Interviewer: The binder covers a helix and a neighbouring strand on a BolA family transcriptional regulator from Alphaproteobacteria. The target, possibly a single domain, reads: MQKPIETLIRTRLTKGLDLRYLQIENQSHLHAGHKAMQGVTHAETHFVLRLWAKEFESLSLVKQQRLVYGLLKDLMPQPIHALSLKIKSELDFSG

The starting nanobody, numbered sequentially rather than by an antibody scheme, reads: QVQLQESGGGLVQPGGSLRLSCAASGRISSDYMMSWFRQAPGKEREFVATAGWSFPITFYADSVQGRFTVSRDNAKNTVYLQMNSLKPEDTAVYYCAIPSEDSDDDDYHYWGQGTQVTVSS

How do they meet?

Designer: The binder's CDR2 pairs with the target's strand at Leu83 and Leu85, while CDR1 and CDR3 rest on the helix around Val62, Gln65 and Arg66. All structures and binding effects here are computed, not measured.

Interviewer: Take that design as our template. One variant has lysine in place of Ser35 in CDR1, with aspartate in place of Ser100 and leucine in place of Asp106 in CDR3. The serines graze the target's Gln65 and Arg66, respectively, and Asp106 rests against its Lys63. Should I prioritize it?

Designer: No, predicted binding falls, and no reliable pose emerges. Losing an acid beside Lys63 may hurt, but the swaps can't be separated.

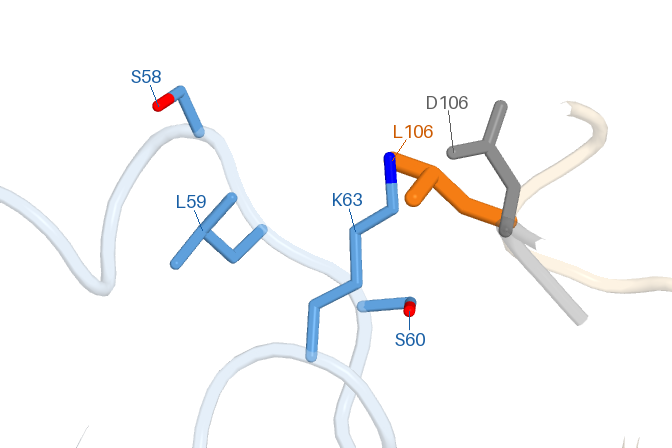
Leucine in place of Asp106, overlaid on the template's pose near target Ser60 and Lys63, with the old side chain gray, the new orange and target residues blue. Throughout, dashed lines are the polar contacts of just the one model drawn; some don't hold up in repeat predictions, and the text doesn't count them.

Interviewer: CDR3's Asp105 brushes the target's Lys63 and Arg66. Does glutamine in its place outperform the template?

Designer: No, it is predicted to be on par, so the template stays. The pose is uncertain, but this peripheral charge seems dispensable.

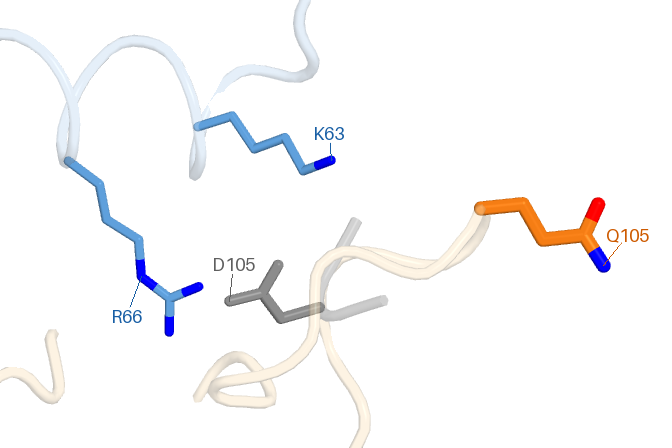
Glutamine in place of Asp105, overlaid on the template's pose near target Lys63 and Arg66.

Interviewer: Is threonine in place of Ser100, which just reaches the target's Arg66, harmful or helpful?

Designer: Harmful, in the prediction. There is no dependable pose, and so faint a contact doesn't explain the loss.

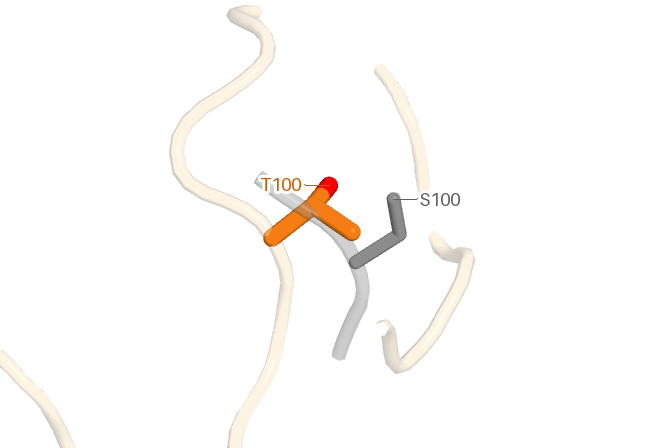
Threonine in place of Ser100, with no target residue close enough to draw.

Interviewer: Within CDR3, consider threonine in place of Pro99, leucine in place of Asp106 and lysine in place of Tyr108. Pro99 lies against the target's Val62 and Arg66, Asp106 against Lys63, and Tyr108 against Val62. Worth prioritizing?

Designer: No, modelled binding drops, with no settled pose. Polar replacements may cover the greasy Val62 poorly, though no single swap can be blamed.

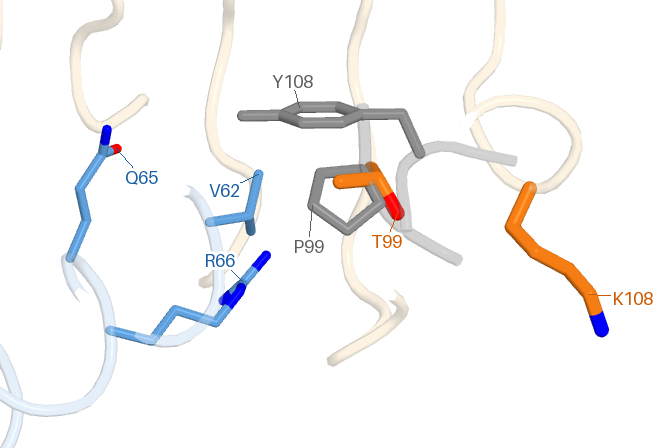
Threonine in place of Pro99 and lysine in place of Tyr108, near target Val62, Gln65 and Arg66.

Interviewer: CDR2's Ile57 nestles against the target's Tyr69, Leu83 and Leu85. Would arginine in its place beat the template?

Designer: No, it is expected to underperform, and its placement is unclear. A charge probably sits badly in that hydrophobic patch.

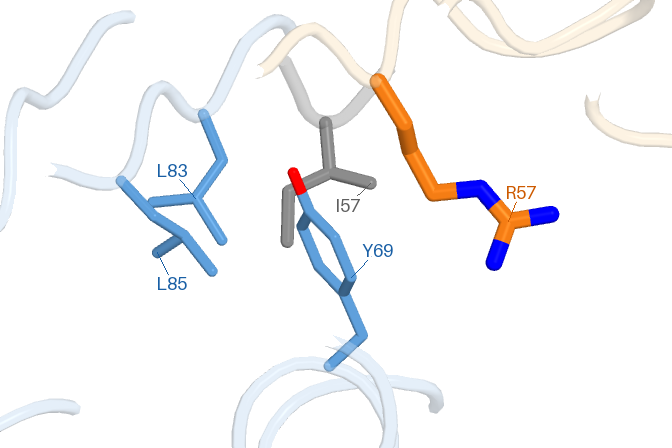
Arginine in place of Ile57, near target Tyr69, Leu83 and Leu85.

Interviewer: Suppose we put leucine in place of CDR1's Met33, and in CDR2 phenylalanine in place of Ile57 and leucine in place of Phe59. Met33 touches the target's Gln65 and Arg66, Ile57 that same patch, and Phe59 its Gln65, Leu85 and Ile87. Helpful or harmful?

Designer: Roughly neutral by prediction, so none is kept. Leu33 loses Arg66, Phe57 adds Gln65, and Leu59 adds Leu61. All remain hydrophobic, and the gains and losses may cancel.

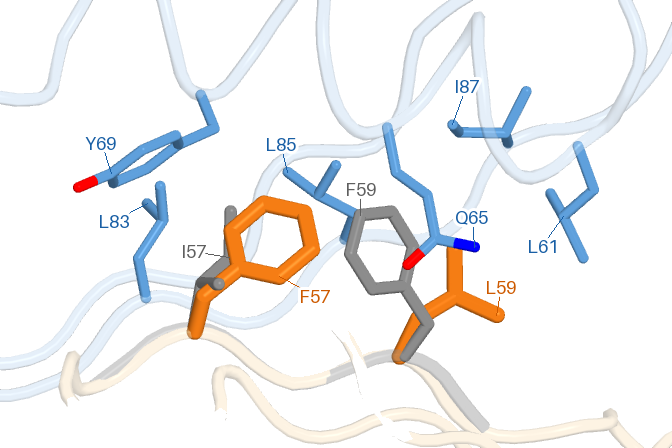
Phenylalanine in place of Ile57 and leucine in place of Phe59, near target Leu61, Gln65, Tyr69, Leu83, Leu85 and Ile87.

Interviewer: Should I favor alanine in place of Pro99, which leans on the target's Val62 and Arg66?

Designer: No particular reason to; predicted binding is unchanged. Ala99 gives up that packing but forms a backbone hydrogen bond to Arg66, which may compensate.

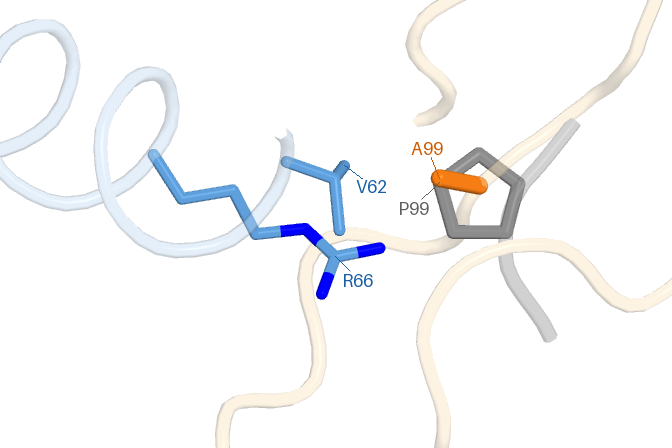
Alanine in place of Pro99, near target Val62 and Arg66.

Interviewer: Is phenylalanine in place of Tyr108, over the target's Val62, an improvement?

Designer: No, it is computed to bind less well, without a trustworthy pose. Only a hydroxyl goes, so the ring's reach or polarity may matter, though the Val62 contact doesn't show why.

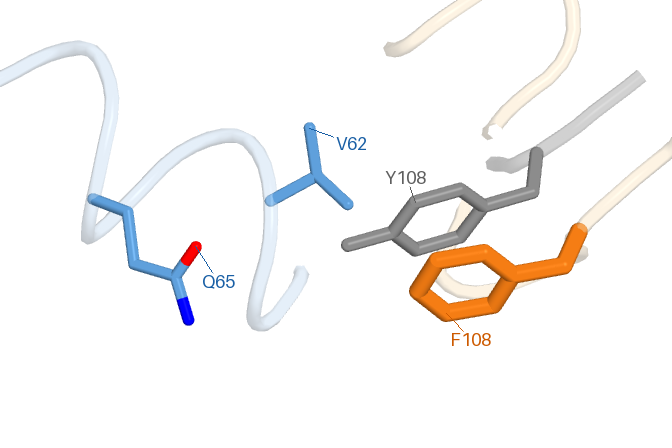
Phenylalanine in place of Tyr108, near target Val62 and Gln65.

Interviewer: What about arginine in place of CDR2's Thr50, glutamate in place of Asp105 and asparagine in place of Asp106? Thr50 hydrogen-bonds to the target's Gln65, Asp105 skims Lys63 and Arg66, and Asp106 meets Lys63. Help or harm?

Designer: Predicted harm, with no clear pose. Arginine could crowd Gln65, and asparagine removes a charge beside Lys63, but neither is tested alone.

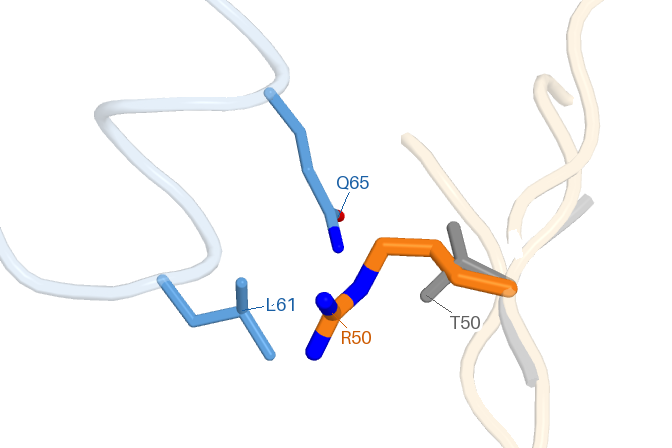
Arginine in place of Thr50, overlaid on the template's pose near target Leu61 and Gln65.

Interviewer: Should I prioritize tryptophan in place of Tyr108, again at the target's Val62?

Designer: Yes, predicted binding rises, and this becomes the template. Trp108 spans the target's Leu61, Val62 and Gln65. The binder's framework Phe47 also reaches Gln65, while Ile57 leaves Leu85. The larger ring likely covers more of the helix, and keeps a hydrogen-bond donor that phenylalanine lacks.

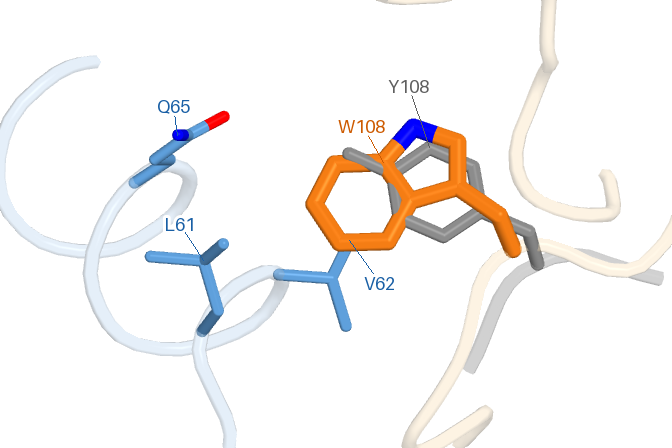
Tryptophan in place of Tyr108, near target Leu61, Val62 and Gln65.

Interviewer: CDR2's Thr58 pairs backbone to backbone with the target's Leu83 and Leu85, and also hydrogen-bonds to Ser84 and the Leu83 backbone. Does isoleucine in its place do better?

Designer: No, it is predicted to do far worse, and no convincing pose remains. Isoleucine is similarly branched but has no hydroxyl, which probably helps secure the strand pairing.

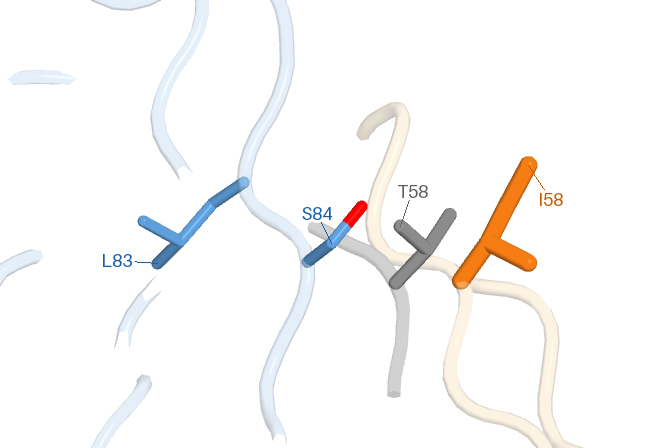
Isoleucine in place of Thr58, near target Leu83 and Ser84.

Interviewer: Now take tyrosine in place of Met33, isoleucine in place of CDR2's Gly52 and leucine in place of Phe59. Met33 touches the target's Gln65, Gly52 grazes Tyr69, and Phe59 contacts Gln65, Val68, Leu85 and Ile87. Helpful or harmful?

Designer: Very harmful, as modelled, with the pose unresolved. There may be no room for a side chain at Gly52, but the other swaps could contribute.

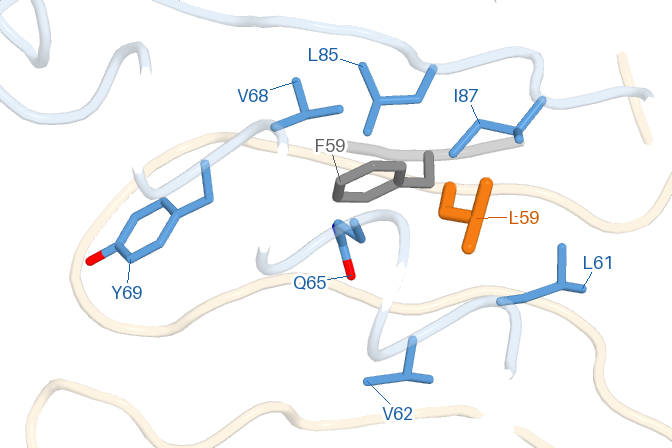
Leucine in place of Phe59, near target residues including Gln65, Val68, Leu85 and Ile87.

Interviewer: Would you prioritize histidine in place of Thr50, tryptophan in place of CDR2's Phe55 and leucine in place of CDR3's Asp107? Thr50 bonds to the target's Gln65, Phe55 lies on Tyr69, Lys73 and Met76, and Asp107 brushes Val62.

Designer: No, expected binding falls sharply, and the pose is unreliable. The bulkier rings may crowd the helix or break the Gln65 bond; their separate effects are unknown.

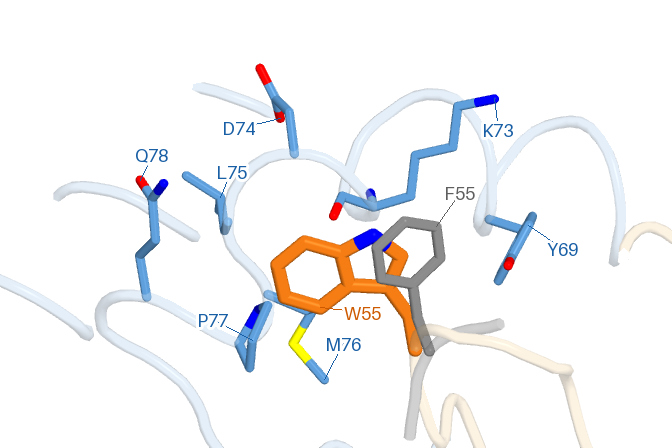
Tryptophan in place of Phe55, overlaid on the template's pose near target residues including Tyr69, Lys73 and Met76.

Interviewer: CDR2's Pro56 touches the target's Met76 and Ala82 and pairs with the Leu83 backbone. Does glycine in its place outperform the template?

Designer: It does in the prediction, and becomes the template, keeping Trp108. Gly56 retains the backbone bond but loses the packing, and the binder's Phe55 leaves Met76. Those losses don't explain a gain; perhaps flexibility lets the strands pair with less strain.

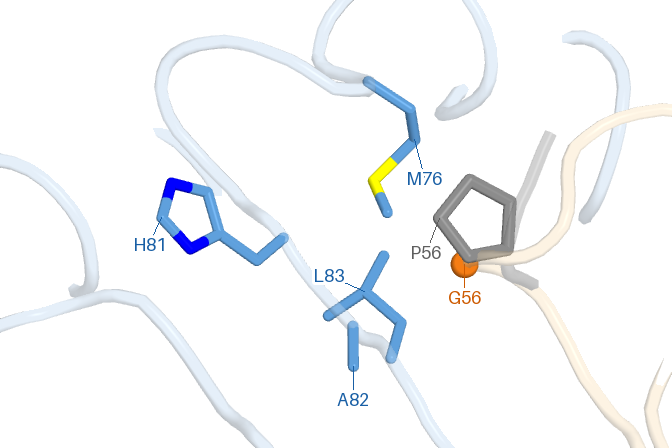
Glycine in place of Pro56, near target Met76, His81, Ala82 and Leu83.

Interviewer: Ile57 now touches the target's Tyr69, Leu72, Lys73, Met76 and Leu83. Does phenylalanine in its place, alone, help or harm?

Designer: It harms predicted binding. The ring gains Leu85 but loses Leu72 and Lys73. The binder's Phe59 also leaves Val68, and its framework Asp62 loses a salt bridge to the target's Lys86. In this template, the ring seems to unsettle its neighbours.

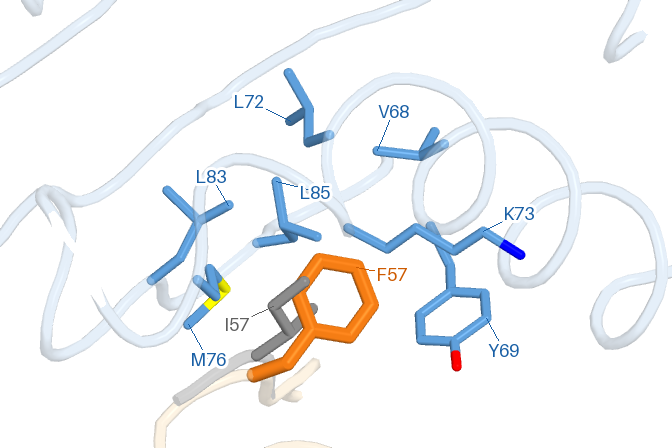
Phenylalanine in place of Ile57, near target residues including Tyr69, Leu72, Lys73, Met76 and Leu85.

Interviewer: Consider phenylalanine in place of Met33, histidine in place of CDR2's Ser54 and tyrosine in place of CDR3's Asp102. Met33 contacts the target's Gln65 and Arg66, Ser54 makes a backbone hydrogen bond to Tyr69, and Asp102 grazes Arg66. A priority?

Designer: Yes, computed binding rises, and all three swaps join the template. Phe33 keeps those contacts and adds Tyr69, His54 has no lasting contact, and Tyr102 still only grazes Arg66. Aromatic packing on Tyr69 is a plausible reason, but no swap is isolated.

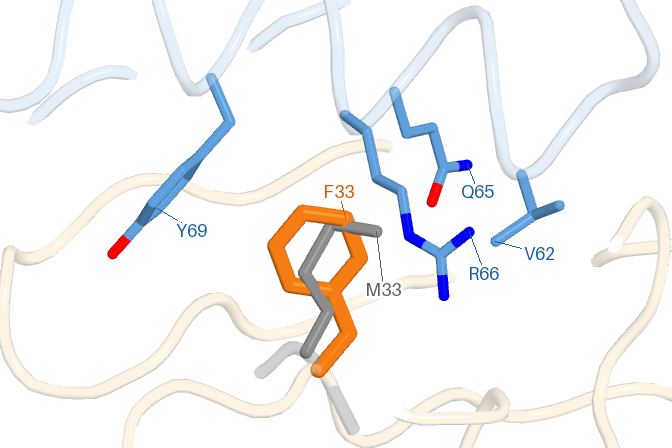
Phenylalanine in place of Met33, near target Val62, Gln65, Arg66 and Tyr69.

Interviewer: Take phenylalanine in place of Ile57, glycine in place of Pro99 and tyrosine in place of Trp108. Ile57 meets the target's Tyr69, Lys73, Met76 and Leu83, Pro99 its Val62, and Trp108 its Leu61, Val62 and Gln65. Does that beat the template?

Designer: No, it is predicted to underperform, and the pose moves. Phe57 trades Lys73 for Gln65 and Leu85, Gly99 makes no stable contact, and Tyr108 keeps only Val62 while hydrogen-bonding to Arg66. The binder's Phe37 and Phe47 reach Val62 and Phe59 reaches Leu61, but Phe33, Phe47 and the Thr50 hydrogen bond all let go of Gln65. That loosening may explain the drop.

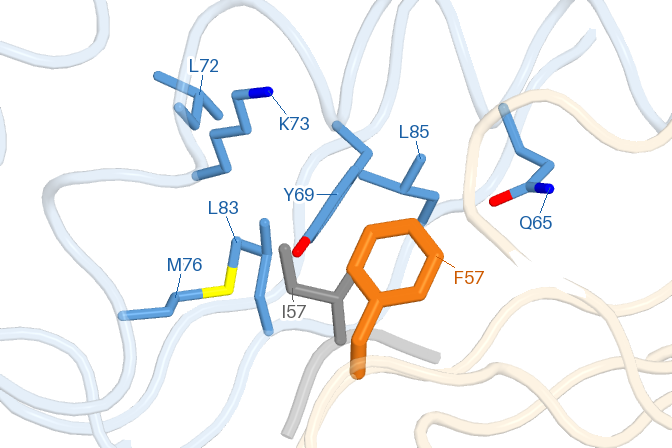
Phenylalanine in place of Ile57, near target residues including Gln65, Tyr69, Met76, Leu83 and Leu85.

Interviewer: Which design comes out best?

Designer: The one carrying Phe33, His54, Gly56, Tyr102 and Trp108. It is predicted to bind far better than the start, with moderate confidence in its interface: QVQLQESGGGLVQPGGSLRLSCAASGRISSDYFMSWFRQAPGKEREFVATAGWHFGITFYADSVQGRFTVSRDNAKNTVYLQMNSLKPEDTAVYYCAIPSEYSDDDDWHYWGQGTQVTVSS

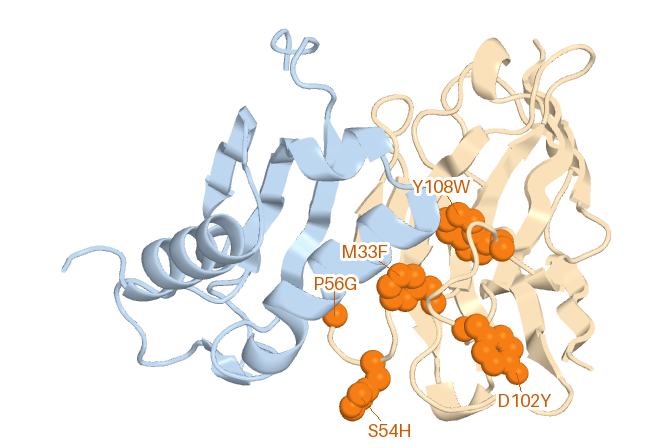
The final complex, with the target pale blue, the binder pale orange and the changed side chains as orange spheres.

Interviewer: What does this target want from a binder?

Designer: Along the target's Leu83 to Leu85 strand, the predictions favor backbone pairing, with a flexible glycine at binder position 56 and threonine's hydroxyl at 58. Hydrophobic Ile57 and Phe59 bridge that strand and the helix.

On the helix, they favor the broad Trp108 ring over the target's Leu61, Val62 and Gln65. Less certainly, they favor Phe33 against Tyr69, a small polar Thr50 bonding to Gln65, and acidic Asp62 and Asp106 facing the target's Lys86 and Lys63.

They argue against arginine or a lone phenylalanine swap at binder position 57, isoleucine at 58, threonine at 100 and smaller rings at 108. Bulk at 50 or 52 is suspect too, though it appears only alongside other swaps.